Designing a minibinder against RraB

The binder covers a stretch of beta sheet, with both aromatic and acidic side chains, and a neighbouring loop on the ribonuclease E inhibitor RraB from Flavobacteriaceae. Every structure and binding outcome here is computed, and none is measured.

Target sequence: MKLIDKSTILEVFEDIRQKGEWDINRELLYGYFFLDENRQKLKTVGDNLKKNGYTFVDIFKAESEENEKAEMYYLHIEKVEIHSVDSLFERNIEFYKVAEKFGINSYDGFDIGDV

Starting binder, 94 residues: GASAAEIGKPLMVQVIERGDRVVFFYKFVMPDGVDLIRRDQVPLEDVDEELEELLEEMVDAVRHFVPEVSEENLERFRQLAREHVAELLARRAQ

This is the structural model for those sequences.
Amino acid sequence: MKLIDKSTILEVFEDIRQKGEWDINRELLYGYFFLDENRQKLKTVGDNLKKNGYTFVDIFKAESEENEKAEMYYLHIEKVEIHSVDSLFERNIEFYKVAEKFGINSYDGFDIGDV
Amino acid sequence: GASAAEIGKPLMVQVIERGDRVVFFYKFVMPDGVDLIRRDQVPLEDVDEELEELLEEMVDAVRHFVPEVSEENLERFRQLAREHVAELLARRAQ
């Protein structure tokens, strides 16, 4: 699994600043995604994170084109936060560790949106 | 890196209702392997009538980030988005 590094996060932040649509320094809605074949493991992670102020958005099917026998699923959680490049990097490290702790296939990344 | 056939393949398409909007989250295979999640939205009252225009705007964005993307992968993305919107609207009608 490729880790999301600080240079990637910086590029995302610079794109947001250049477009001028949002103020990266204010509260924004951060989404986080975990990927696994086991829906119950994902539900356990989501329920655990709800205790820490995250919203449980959904568990939904990952895309597949070939009638594959094994289905993969995403857990989508989100939280209104203020992040710097450094703090978001640390958040990603935290979620890589959450995936490892719960035996989740991968922490699959983040999204940033308006509140 | 990703092969030519894999570049632009949809990995994730999620469509949710949030307040008075329909929000799309999507991810596709990038040539450099850094697959970032993107989002777009449309007013819920407009989604049924404006979906195809929104889809073409999203497809144009994918072409901008992934110039190598095949028409087959773009059509797959359209199909997935249409299916998820139809499912969302069907659930609302219940």

At the start, the binder's Met12, Phe25 and Ile37 gather around the target's Phe33, while its first strand hydrogen-bonds to the target's Glu63. Each round edits the working design, the best binder so far, and is compared with it.

What's the verdict on lysine 9 to serine with arginine 91 to glutamate? Neutral: predicted binding is about the same, and neither edit is kept. Serine gives up the loop lysine's contact with the target's Glu65, which suggests that contact matters little. Position 91, in the second helix, has no steady partner either way.

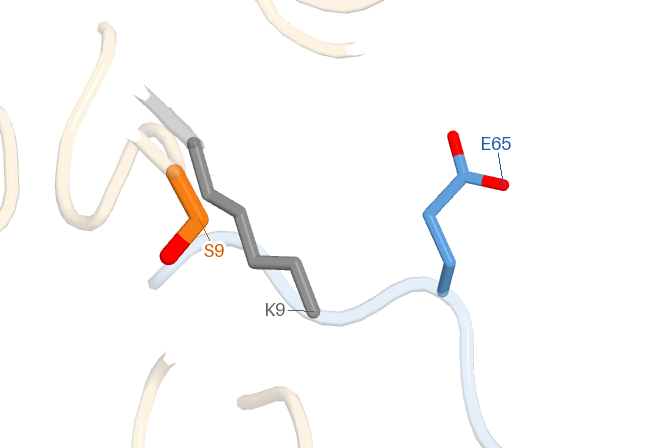
Lysine 9 to serine near the target's Glu65, with the old side chain gray, the new one orange and target residues blue. Only one of the repeated predictions is pictured each time, with dashes for its possible hydrogen bonds; the description keeps to bonds found in a majority of the models.

How do lysine 9 to arginine and arginine 18 to asparagine affect complex formation? They are predicted to leave it unaffected, so the working design stays. Arg9 gains a salt bridge to the target's Glu65, while the first strand's Asn18 loses one to the target's Glu78. The two effects may cancel.

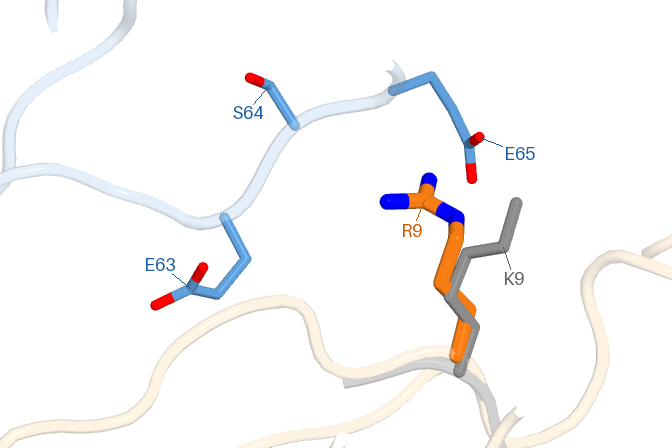
Lysine 9 to arginine beside the target's Glu63, Ser64 and Glu65.

What follows from methionine 12 to phenylalanine with leucine 80 to phenylalanine? Improvement, as predicted, and both carry forward. The partners are unchanged: the target's Phe33, Phe60 and Tyr74 for position 12 in the first strand, and its Glu63 for position 80 in the second helix. Broad rings may cover these surfaces better, though neither edit can be credited alone.

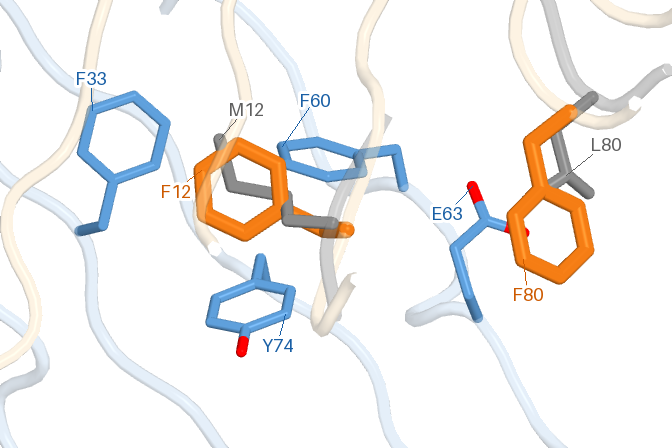
Methionine 12 and leucine 80, each to phenylalanine, with the target's Phe33, Phe60, Glu63 and Tyr74.

Is binding enhanced by isoleucine 37 to leucine with phenylalanine 80 back to leucine? No, predicted binding is greatly diminished, and both are dropped. In its loop, Leu37 still touches the target's Phe33 and Asp111 but loses Gly109 and Phe110, so isoleucine's branching may fit better. Leu80 still meets the target's Glu63, though removing the ring may also cost something.

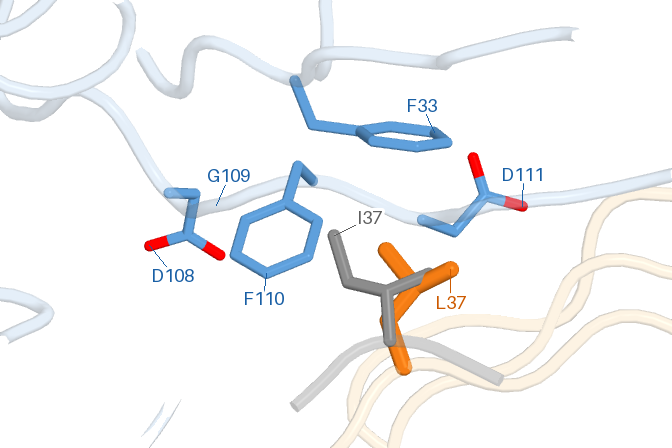
Isoleucine 37 to leucine among the target's Phe33 and Asp108 to Asp111.

Do isoleucine 16 to leucine and aspartate 35 to proline make a better, worse or equivalent binder? A better one, by prediction, and both join the working design. Position 16, in the first strand, only grazes the target either way. Pro35 rests on the target's Ile4, whereas aspartate brushed its Asp108. Removing a like charge and stiffening the loop could both help.

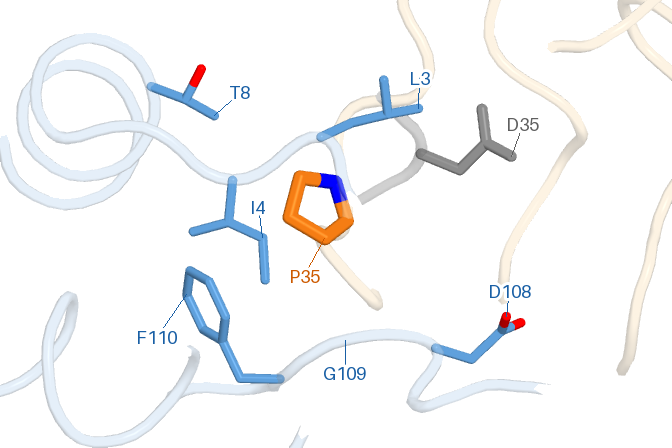
Aspartate 35 to proline near the target's Ile4, Thr8 and Asp108 to Phe110.

Might lysine 27 to arginine with alanine 61 to glutamate weaken the binder? Yes, it is predicted to be weaker, and the pair is set aside. In the second strand, Arg27 keeps the salt bridge to the target's Asp108 but loses lysine's hydrogen bond to that residue's backbone. In the first helix, where alanine had no steady contact, Glu61 pairs with the target's Lys19 but sits near its like-charged Asp15.

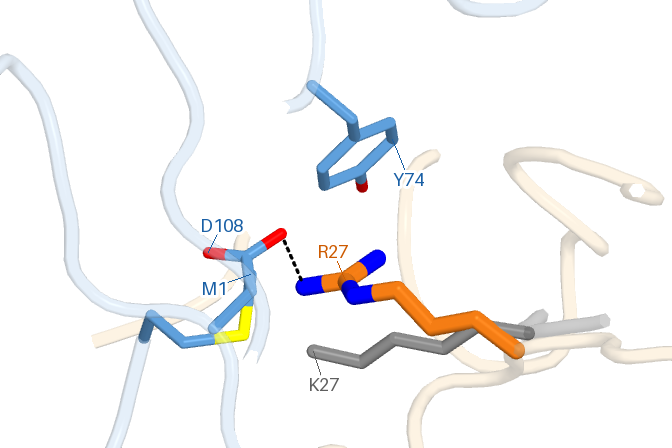
Lysine 27 to arginine with the target's Met1, Tyr74 and Asp108.

What's the verdict on valine 13 to arginine with isoleucine 37 to arginine? Unfavourable, with much weaker predicted binding, so neither stays. Both arginines form salt bridges with the target's Asp108, but the binder shifts. Its Leu11 loses the backbone bond to the target's Glu63, and its Phe12 leaves the target's Phe33 and Phe60. New charge pairs apparently cannot repay that disruption.

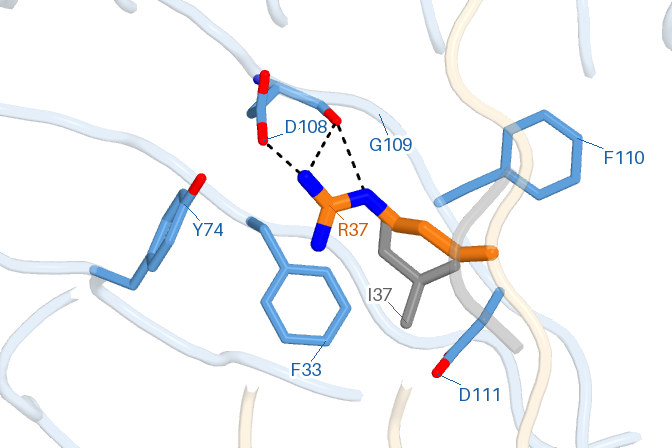
Isoleucine 37 to arginine among the target's Phe33, Tyr74 and Asp108 to Asp111.

How does complex formation fare with arginine 18 to methionine and leucine 36 to lysine? It is predicted to be strongly disfavoured, and both are discarded. Methionine cannot keep the salt bridge to the target's Glu78, and lysine puts a charge where the loop's leucine grazed the target's Val12. The variant has no reliable modelled position, so the cause is uncertain.

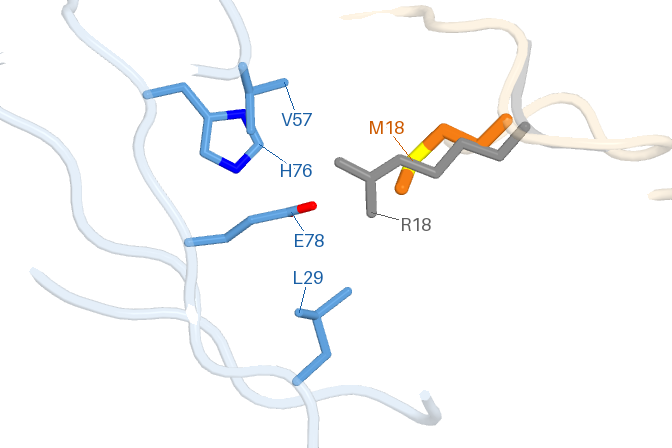
Arginine 18 to methionine, overlaid on the earlier design's pose, with the target's Leu29, Val57, His76 and Glu78.

What verdict describes the effect of phenylalanine 12 to leucine with valine 34 to lysine? Decline, in predicted binding, so the working design holds. Leu12 leaves the target's aromatic patch, and the binder shifts so that its Val13 sits there instead, losing the first strand's backbone bonds to the target's Glu63. The loop's Lys34 gains a salt bridge to the target's Asp5, seemingly too little to compensate.

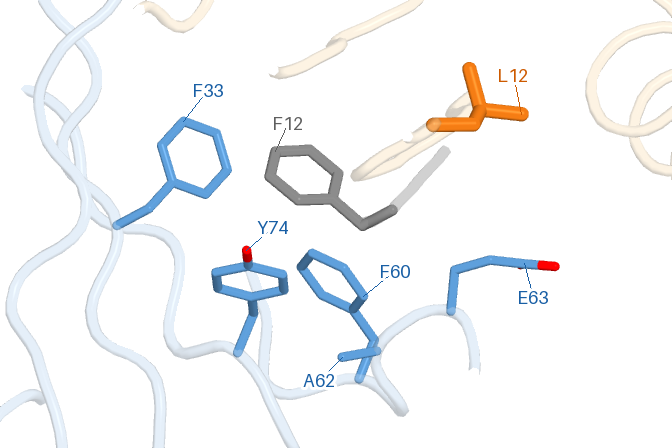
Phenylalanine 12 to leucine with the target's Phe33, Phe60, Glu63 and Tyr74.

Does phenylalanine 12 to methionine with alanine 61 to glutamate enhance binding? No, predicted binding is essentially unaltered, and the pair is not adopted. Met12 keeps the ring's contacts with the target's Phe33, Phe60 and Tyr74, so a long, flexible nonpolar chain seems able to serve. Glu61 again lies near the target's Lys19 and Asp15.

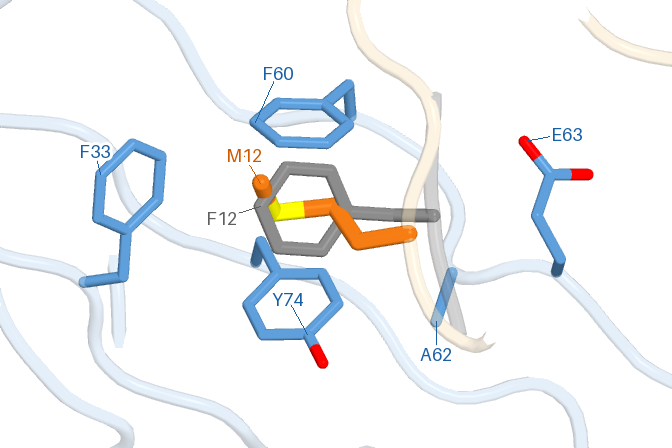
Phenylalanine 12 to methionine with the target's Phe33, Phe60, Glu63 and Tyr74.

With arginine 38 to leucine and alanine 61 to glutamate, is the binder better, worse or equivalent? Better, the prediction says, and both carry forward. Arg38, in the third strand, sat near the target's like-charged Lys19; leucine makes no steady contact, and Glu61 forms a salt bridge with that lysine. Earlier pairs containing Glu61 brought no gain, so removing the nearby positive charge may matter.

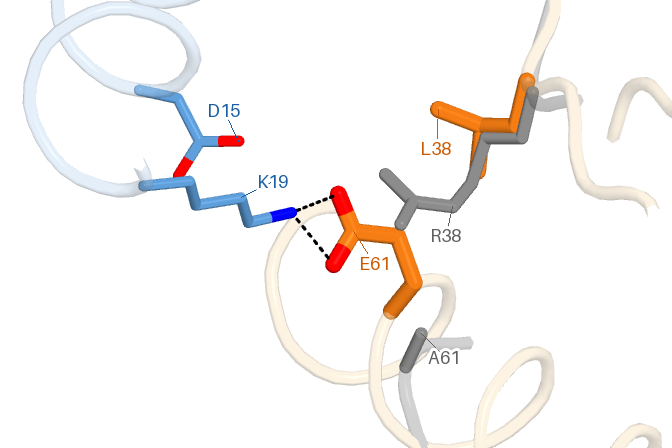
Alanine 61 to glutamate and arginine 38 to leucine facing the target's Asp15 and Lys19.

Would leucine 11 to tyrosine with isoleucine 37 to tryptophan make a weaker binder? Yes, far weaker by prediction, and neither is kept. Tyr11 loses the backbone bond to the target's Glu63, and Trp37 loses the one that isoleucine now makes with the target's Phe110. The large ring reaches the target's Tyr74 and may crowd the binder's Phe12, which leaves the target's Phe33 and Phe60.

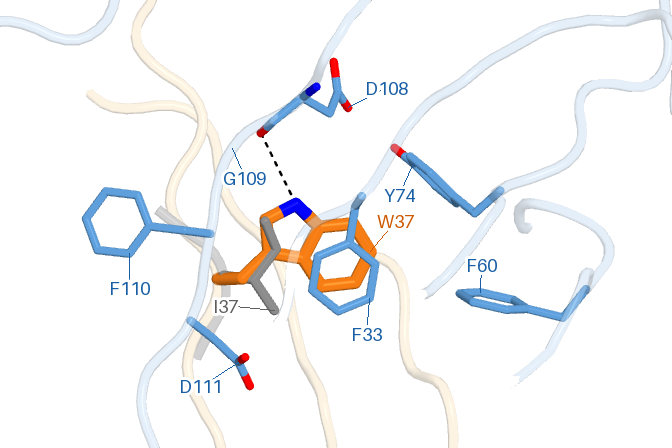
Isoleucine 37 to tryptophan among the target's Phe33, Phe60, Tyr74 and Asp108 to Asp111.

What's the verdict on valine 34 to glutamate with phenylalanine 80 to arginine? Unfavourable: predicted binding weakens, and both are dropped. Glu34 hydrogen-bonds to the target's Thr8, where valine rested, but nears its acidic Asp5. Arg80 adds a salt bridge to the target's Glu63. The likely cost is a shift that again puts the binder's Val13 on the aromatic patch and pulls Phe12 off much of it.

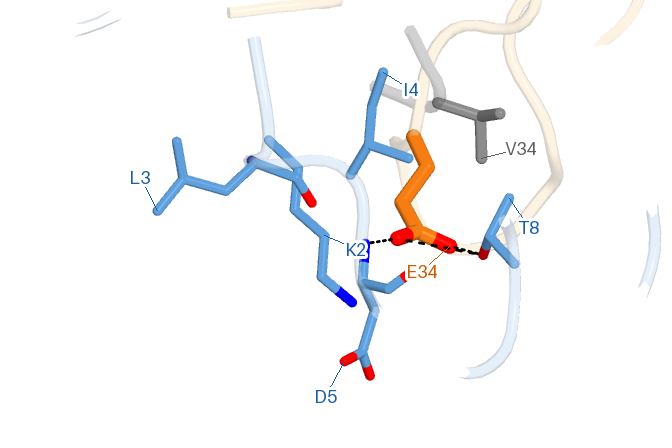
Valine 34 to glutamate beside the target's Lys2, Ile4, Asp5 and Thr8.

What do proline 10 to valine and phenylalanine 80 to methionine do to complex formation? They are predicted to disfavour it, so the working design is unchanged. Val10 loses proline's light touch on the target's Glu63, while Met80 still lies against it. The binder's Leu11 and Val13 both lose their bonds to that glutamate, perhaps because the proline or the ring held the strand in place.

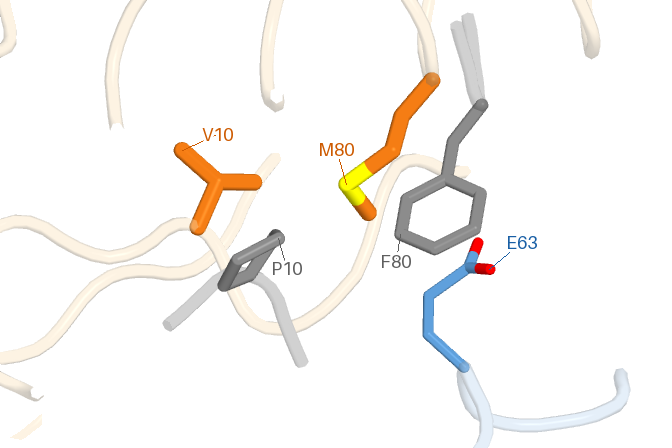
Phenylalanine 80 to methionine and proline 10 to valine around the target's Glu63.

Can one word sum up phenylalanine 12 to methionine with phenylalanine 25 to isoleucine? Decline is the prediction, and neither edit stays. Met12 keeps its aromatic partners, but the second strand's Ile25 no longer reaches the target's His76. Since methionine was tolerated earlier, losing the ring at 25 is the likelier cause.

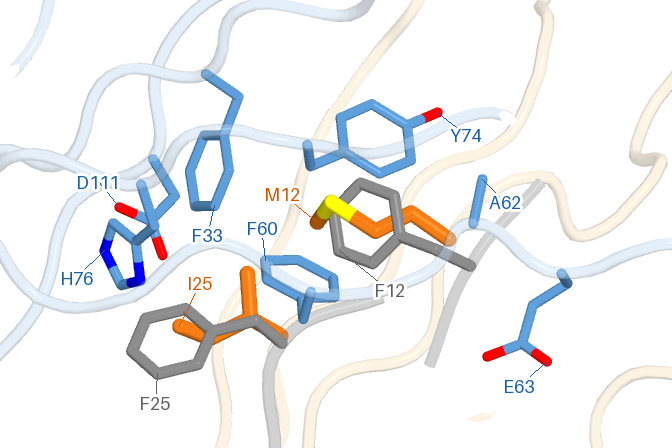
Phenylalanine 12 to methionine and phenylalanine 25 to isoleucine with the target's Phe33, Phe60, Tyr74, His76 and Asp111.

Is binding enhanced by proline 35 to valine with phenylalanine 80 to tyrosine? No, it is predicted to fall sharply, and both are discarded. Val35 touches the target's Met1, and the backbone bonds from the binder's positions 35 and 37 to the target's Phe110 disappear, suggesting a loosened loop. Tyr80 still rests on the target's Glu63, so its share is unclear.

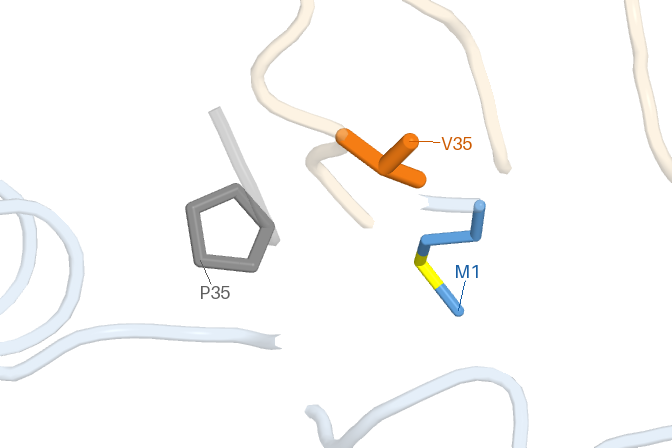
Proline 35 to valine near the target's Met1, with the old binder overlaid on the new pose.

Better, worse or equivalent: how do valine 34 to glutamate and proline 35 to isoleucine leave the binder? Worse, as modelled, so neither is adopted. Ile35 keeps the backbone bond to the target's Phe110 and adds packing there, while Glu34 only skims the target's Thr8. The contacts do not clearly explain the loss.

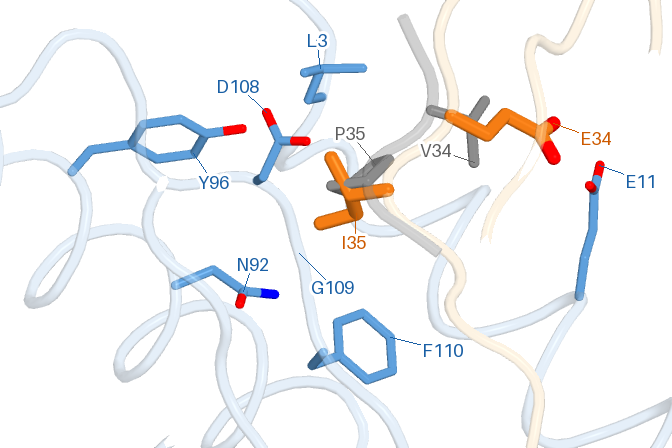
Proline 35 to isoleucine and valine 34 to glutamate near the target's Glu11, Tyr96 and Asp108 to Phe110.

The best design comes from round 11 and is predicted to bind far better than the start, with a confidently modelled interface. It carries Phe12, Leu16, Pro35, Leu38, Glu61 and Phe80.

Final sequence: GASAAEIGKPLFVQVLERGDRVVFFYKFVMPDGVPLILRDQVPLEDVDEELEELLEEMVDEVRHFVPEVSEENLERFRQFAREHVAELLARRAQ

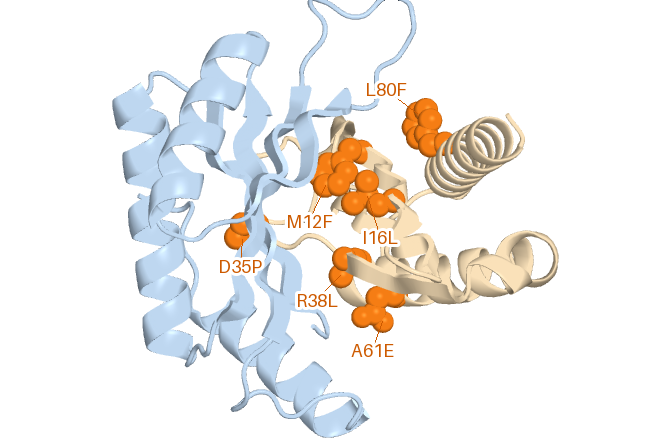
The final complex, with the target pale blue, the binder pale orange and side chains that differ from the start as orange spheres.

What does this target want from a binder? The predictions favour a nonpolar core around the target's Phe33, made of phenylalanine or possibly methionine at binder position 12, phenylalanine at 25 and isoleucine at 37. They favour backbone hydrogen bonds on either side, from Leu11 and Val13 to the target's Glu63 and from Pro35 and Ile37 to its Phe110. Phenylalanine at 80 and valine at 34 also belong to the favoured set.

Around that core, the favoured design sets Gln14 against the target's His76, Arg18 against its Glu78 and Lys27 against its Asp108, and offers its Lys19 a glutamate at 61 with an uncharged residue at 38. Because edits came in pairs, these preferences are inferences. The predictions argue against reshaping or enlarging position 37, charging the loop from 34 to 37, and gaining salt bridges at the expense of aromatic packing and backbone bonds.